The target is a polyketide cyclase from Gammaproteobacteria.

Target sequence: MEFNEKIVIKALPENIYPFYSQVSEWKNWDPDVVYSSIEGDFTQGATGTLKPQKGPEAKIVFTEVTHNKSFTTITKLPFCTITFVHLLEQVGADTEVTHAVNFTGFLSPLFGQLIGKQIKRTLPNTMQGLKKAVEMYNDEQAA

Starting nanobody, numbered sequentially along the chain: DVQLQASGGGSVQAGGSLRLSCVASQNLSNLKVLGWYRQVPGSQRERVALIYFKITSYAGSVEGRFTISRDNAKNSIYLQMNNLKPEDSAVYYCRARDDNGYWGQGTQVTVSS

Co-folded model of the target and the binder:
């Protein structure tokens, strides 16, 4: 199971990236996050936790972190890995933001039906939450 | 409606420190973006520092010297100003924003060489 959402945010990637790197603050813009944390720096190999609105607290591993561009996390379930890709692509003065979700492994069809449908339903709200927070903050920086 | 009261201004020698405080009439957790601006007579207000929960940003001229912080329990935001320079002399205003924007009254900071 694989899906993504895209949104255009009126900000440069460097003005969006702090909303990703402050992992403990994700709940302030992402309506699907109850709490989240990271051990140590926002870098490849870091580990953390995330509690979604629906479902149990999950361990997350940061498998890729590229400054002002992207980061990727995985969550391992029994015979299934969920991959979350976050990509910032500059388009003039704006950024096209992509959040992509991929389920892999033997039980990915099962977890895709149990968990993936819920994530797919809430992902647009995550994108709108990020846009609203970033654009409000960026408007204050330009003032 | 949100009221903001700024304080902590004063006169200081170059190299000195000051801490500005701003008290909000409402719970800070309902306000999204908080910040400090400053204005020299004849100029427009300029951004000094912003805070969105734990995300902070600073004007280049003050980065490394000034620190913005918030204390939700006291409904207050702060600006710690270290290593002050004469060019930091201005009226400092606190600002808060949700869907609307609010300004505090200014507090004068004067840095003598």
């Amino acid at each position: 199971m694989e899906f993504n959402e895209k949104i255009v945010i009126k900000a440069l990637p460097e003005n969006i990236y702090p909303f990703y790197s402050q992992v403990s603050e994700w709940k302030n813009w992402d309506p699907d996050v109850v709490y989240s944390s990271i051990e140590g720096d926002f870098t490849q190999g870091a580990t953390g936790t995330l509690k979604p609105q629906k479902g149990p607290e999950a361990k997350i591993v940061f498998t890729e972190v590229t400054h002002n561009k992207s980061f990727t996390t995985i969550t391992k379930l029994p015979f299934c890995t969920i991959t979350f890709v976050h990509l910032l692509e500059q388009v003039g003065a704006d950024t096209e933001v992509t959040h992509a979700v991929n389920f892999t492994g033997f039980l990915s069809p099962l977890f895709g039906q149990l968990i993936g449908k819920q994530i797919k339903r809430t992902l647009p709200n995550t994108m709108q939450g990020l846009k609203k927070a970033v654009e409000m903050y960026n408007d204050e920086q330009a003032a | 409606d949100v009221q903001l009261q700024a304080s902590g201004g004063g006169s200081v020698q170059a190299g000195g420190s000051l801490r500005l405080s701003c008290v909000a009439s409402q719970n800070l957790s309902n306000l999204k973006v908080l910040g400090w601006y400053r204005q020299v007579p004849g100029s427009q207000r300029e951004r000094v520092a912003l805070i969105y929960f734990k995300i902070t940003s600073y004007a280049g001229s003050v980065e490394g010297r000034f620190t913005i912080s918030r204390d939700n329990a006291k409904n207050s935001i702060y600006l710690q100003m270290n290593n002050l320079k004469p060019e930091d002399s201005a009226v400092y205003y606190c600002r808060a924003r949700d869907d609307n924007g609010y300004w505090g009254q200014g507090t004068q900071v004067t840095v003598s060489s």

Every structure and binding effect described here is computed, not measured.

## Trial 1: K32D, F53Y

K32D in the nanobody's CDR1 and F53Y in CDR2 together score level with the starting design. Despite the charge reversal, position 32 still lies against the target's M136, and the ring at 53 still meets the target's N28. The binder's D99 gains a salt bridge to the target's K132 with no net benefit, so the start remains the running best.

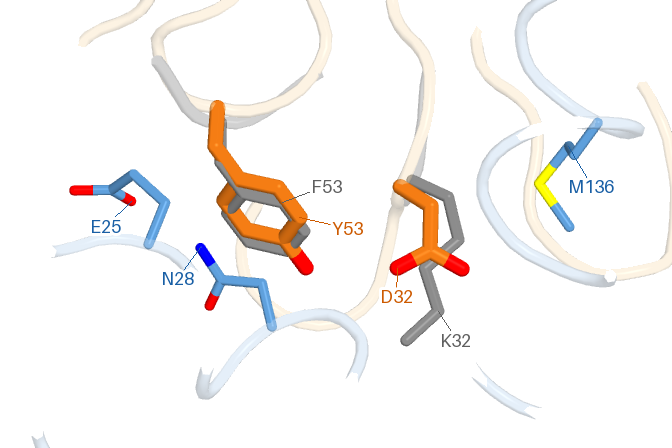
F53Y and K32D beside E25, N28 and M136, with old side chains gray, new ones orange and target residues blue. The close-ups each come from a single predicted structure, whose polar contacts are dashed; some don't hold up in repeat predictions, and the text doesn't count them.

## Trial 2: R95H, R97Y

With R95H and R97Y in CDR3, the design comes out far behind in the prediction. Both arginines form salt bridges with the target's E140, and R97 also touches M136. The variant cannot be placed reliably on the target, plausibly because neither tyrosine nor a mostly neutral histidine supplies the lost charge.

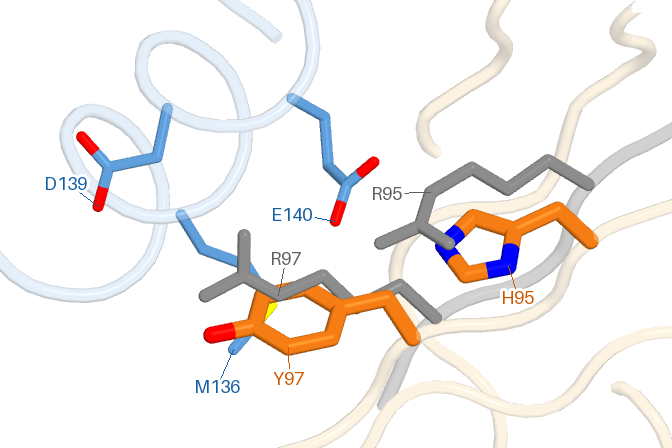
R97Y and R95H with the target's M136, D139 and E140.

## Trial 3: L50Q, Y52F

The CDR2 pair L50Q and Y52F is expected to hurt badly. L50 rests on the target's Y137, E140 and Q141, while Y52 covers F19, A133 and Y137 and hydrogen-bonds to the N28 backbone. No dependable complex emerges. A polar amide at 50 may suit that surface poorly, but the missing hydroxyl at 52 could also contribute.

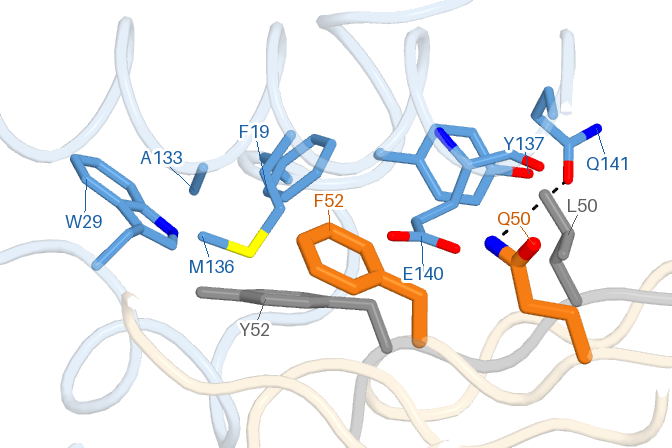
Y52F and L50Q among target residues including F19, A133, Y137 and Q141.

## Trial 4: V33I, L50F, I55L

V33I in CDR1, with L50F and I55L in CDR2, scores above the running best. F50 brings an aromatic ring to the same three target residues the leucine touched. I33 keeps the target's M136 and E140 but leaves Y137, and L55 keeps F19, Q22 and Y137 but leaves P18.

Elsewhere, the binder's Y37 reaches the target's A143 and D99 pairs with K132, although K32 now sits near that same positive charge. Hydrogen bonds from Y52 to the target's N28 and from S57 to Y137 disappear. Better hydrophobic fit may outweigh these costs, though no single mutation can be credited. All three carry forward.

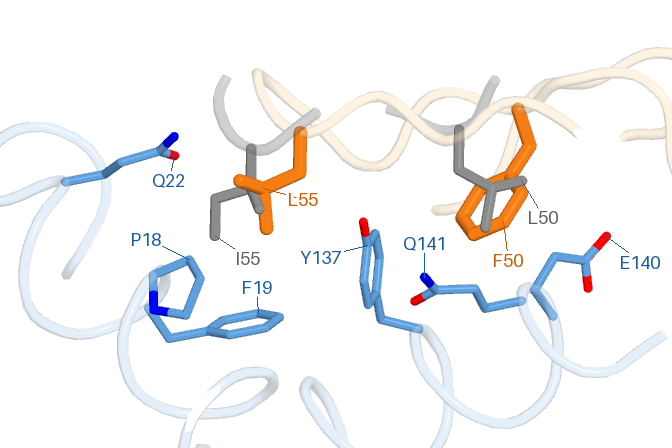
I55L and L50F with the target's P18, F19, Q22, Y137, E140 and Q141.

## Trial 5: T56Y, R95K, R97G

Combining T56Y in CDR2 with R95K and R97G puts the design behind in the prediction. Position 56 only grazes the target's Y137 either way. K95 keeps the salt bridge to E140 without arginine's additional packing, and G97 loses its bridge entirely. The binder's D99 also lets go of the target's K132. New contacts from the binder's R47 and Y52 apparently cannot make up for the thinner charge network.

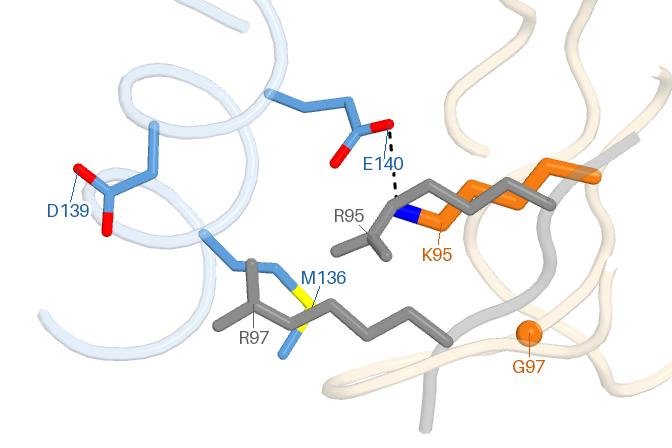
R95K and R97G near the target's M136, D139 and E140.

## Trial 6: I33F, L55V

I33F with L55V scores below the running best. F33 touches the target's E140 but no longer M136, which the binder's K32 also leaves. V55 loses steady contact with the target's F19, Q22 and Y137. Valine is probably too short for that patch, and the ring at 33 may fit poorly.

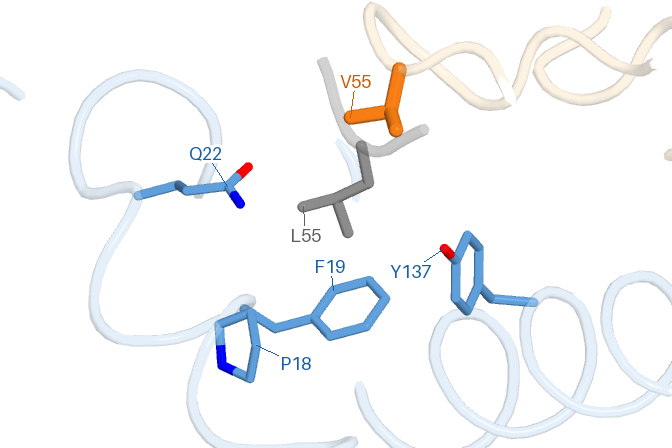
L55V beside the target's P18, F19, Q22 and Y137.

## Trial 7: Y52M

On its own, Y52M is expected to help. Methionine meets the same target residues as tyrosine: F19, A133 and Y137. The neighboring F53 now reaches F19 too, and the binder's K32 no longer sits close to the target's K132, though R95 packs less against E140. A slim, flexible side chain may let CDR2 settle more snugly into this hydrophobic spot. M52 joins the running best.

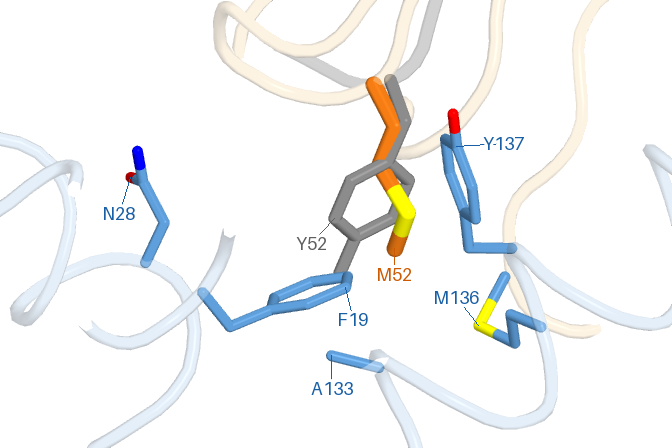
Y52M with the target's F19, N28, A133, M136 and Y137.

## Trial 8: F50Y, S57T

The prediction puts F50Y plus S57T, both in CDR2, far behind. Y50 retains the phenylalanine's contacts and adds hydrogen bonds to the target backbone at Y137 and Q141. Position 57 switches its hydrogen bond from the target's Q141 to Y137. These contacts do not explain the drop, and extra hydrogen bonds evidently guarantee nothing.

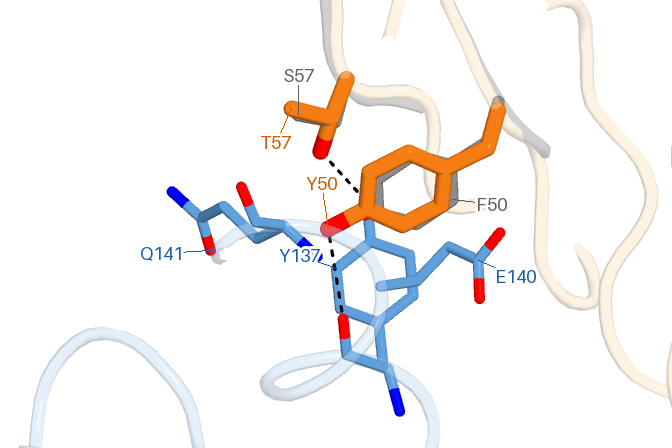
F50Y and S57T against the target's Y137, E140 and Q141.

## Trial 9: K32A, F50M, F53P

Together, K32A, F50M and F53P score far below the running best, with no trustworthy placement on the target. The mutations shorten a side chain touching the target's M136 and remove two rings, one over Y137, E140 and Q141 and the other over F19, E25, N28 and A133. Proline may also distort CDR2.

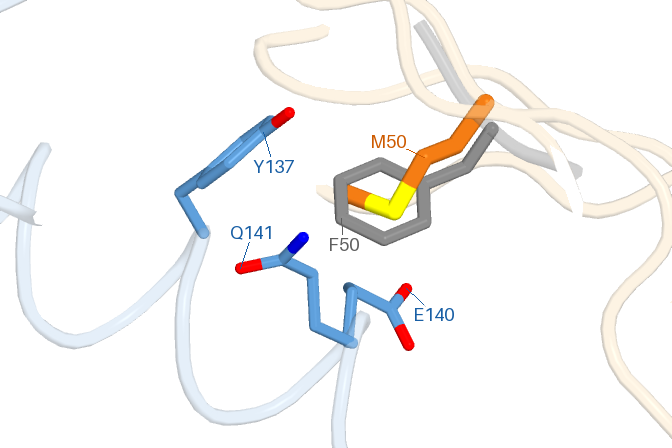
F50M with the target's Y137, E140 and Q141.

## Trial 10: T56S, S57F

T56S and S57F are expected to hurt. Position 56 stays marginal, while F57 leans on the target's Q141 where serine made a hydrogen bond. Although the binder's R47 and R95 gain contacts with the target's E140, the result suggests that 57 is better left polar.

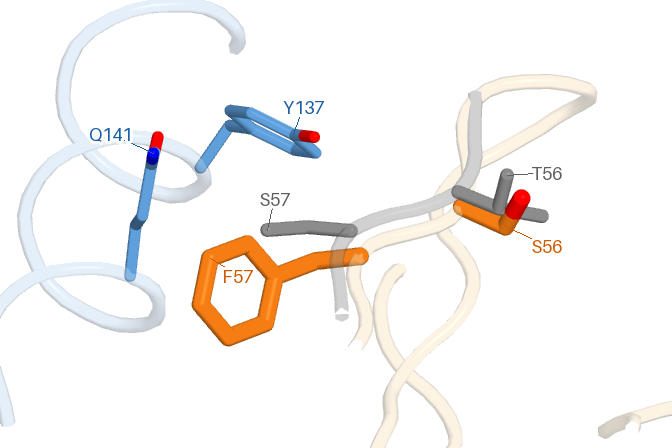
S57F and T56S near the target's Y137 and Q141.

## Trial 11: M52F, F53Y, L55I

A CDR2 carrying M52F, F53Y and L55I comes out far behind in the prediction. F52 adds a contact with the target's M136, but Y53 keeps only N28, losing F19, E25 and A133. I55 loses the target's P18, which L55 reaches in the running best, and the D99 bridge to K132 breaks. A rigid ring at 52 may displace its neighbor, though that effect is not isolated.

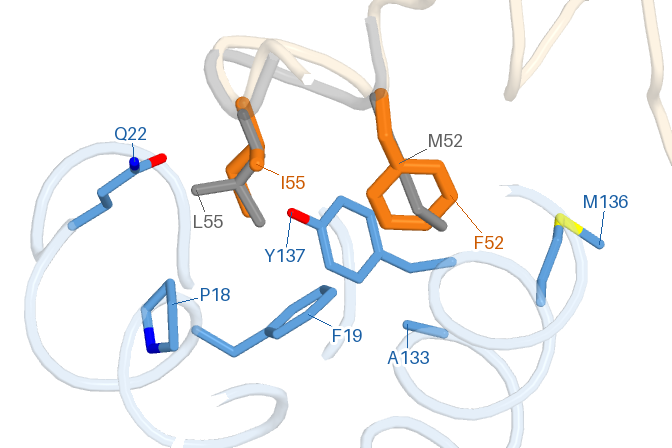
M52F and L55I with the target's P18, F19, Q22, A133, M136 and Y137.

## Trial 12: I33V, F50S, D99Y

I33V and F50S, joined by D99Y in CDR3, score far below the running best. The binding arrangement becomes too uncertain to read contacts from. Likely causes are the smaller side chains facing the target's M136, Y137 and E140, and the loss of the acid that pairs with K132.

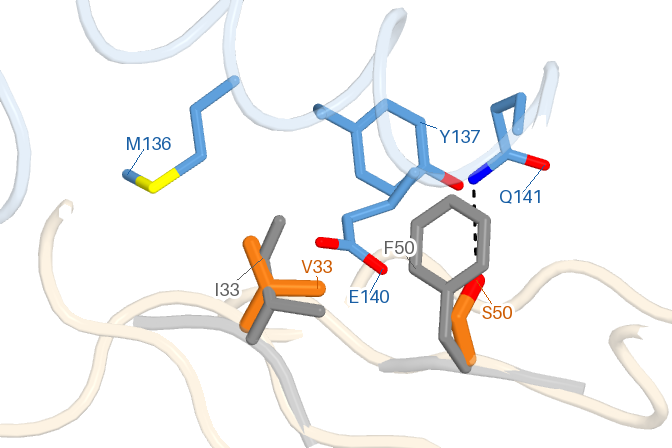
I33V and F50S beside the target's M136, Y137, E140 and Q141.

## Trial 13: K32N, I33R, L55V

A large predicted setback follows K32N, I33R and L55V, and no convincing complex forms. R33 puts a long, charged side chain where isoleucine nestles against the target's M136 and E140, and N32 alters the other CDR1 contact with M136. Valine at 55 may again fall short, as in trial 6.

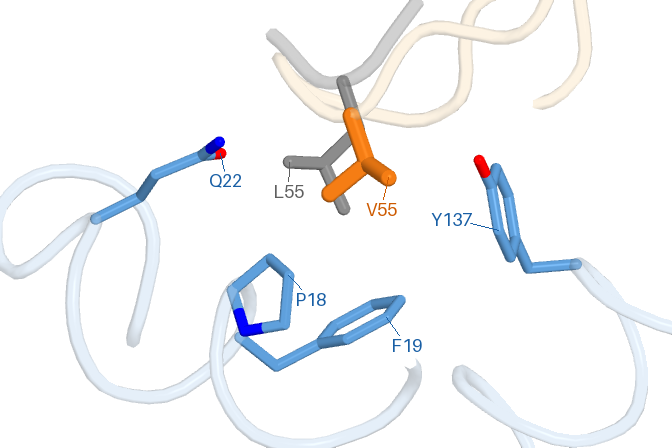
L55V with the target's P18, F19, Q22 and Y137.

## Trial 14: K32D, F53Y

Made on the current running best, K32D and F53Y come out ahead in the prediction. D32 maintains contact with the target's M136, Y53 covers F19, E25 and N28 while giving up A133, and the binder's R95 regains packing against E140.

The same pair was neutral in trial 1, where Y53 touched only N28, so the background matters. Methionine at 52 may leave the ring room to spread over the target, and aspartate may suit the neighborhood of the target's K132, though it forms no salt bridge. Both mutations are kept.

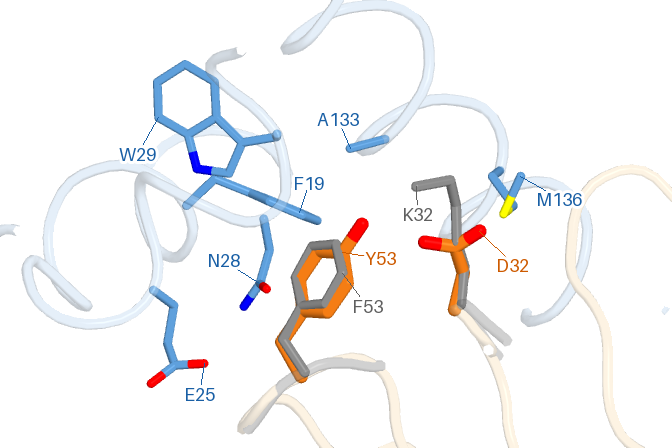
F53Y and K32D with target residues including F19, E25, N28 and M136.

## Trial 15: R95L, D99Y

R95L with D99Y is expected to hurt severely. Two CDR3 salt bridges are removed at once, to the target's E140 and K132, and the variant finds no reliable position. Uncharged side chains seem to be poor substitutes here.

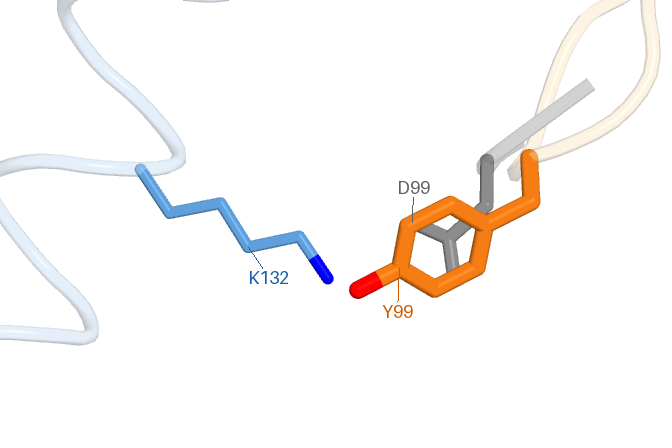
D99Y near the target's K132, with the variant laid onto the earlier design's pose.

## Trial 16: L31F, S57N

L31F in CDR1 and S57N in CDR2 score above the running best, and both are kept. Position 31 has no lasting target contact before or after. N57 hydrogen-bonds to both Y137 and Q141 of the target and rests against Y137, whereas serine bonded only to Q141. The longer amide is the more visible explanation, but an indirect effect of F31 remains possible.

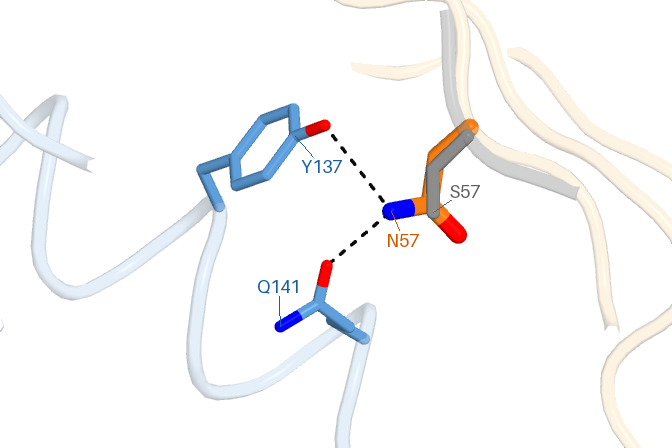
S57N with the target's Y137 and Q141.

## What the predictions favor

The overall best design comes from trial 16. It scores far above the start, has a confidently modelled interface, and carries L31F, K32D, V33I, L50F, Y52M, F53Y, I55L and S57N.

Final sequence: DVQLQASGGGSVQAGGSLRLSCVASQNLSNFDILGWYRQVPGSQRERVAFIMYKLTNYAGSVEGRFTISRDNAKNSIYLQMNNLKPEDSAVYYCRARDDNGYWGQGTQVTVSS

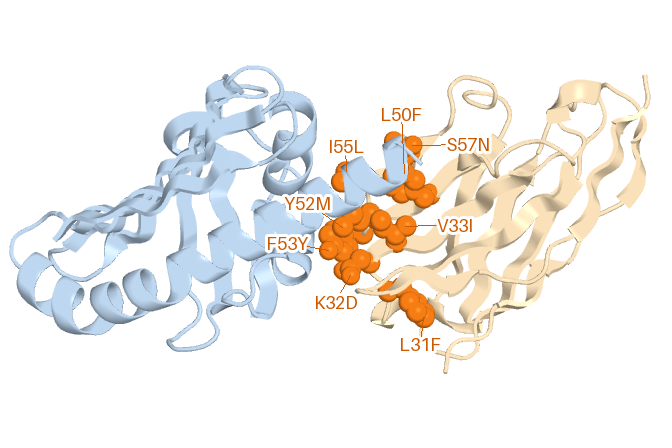
The final complex, with the target pale blue, the binder pale orange and side chains that differ from the start as orange spheres.

The predictions favor hydrophobic cover for the target's helical surface around F19, A133, M136 and Y137. On the binder, that means flexible methionine at 52, phenylalanine at 50, isoleucine at 33 and leucine at 55. Tyrosine at 53 with aspartate at 32 is favored once those are in place. Only M52 was tested alone, so the other preferences come from combinations.

Around this core, the target is predicted to want polar partners. Its E140 takes R95, R97 and the framework's Y37, while K132 takes D99, E25 takes K54, and Y137 and Q141 share N57.

The predictions argue against stripping CDR3 of its charges, putting a polar side chain at 50, shortening 55 to valine, or placing a ring or charge at 33. Phenylalanine at 52 or 57 also appears only in designs that fall behind.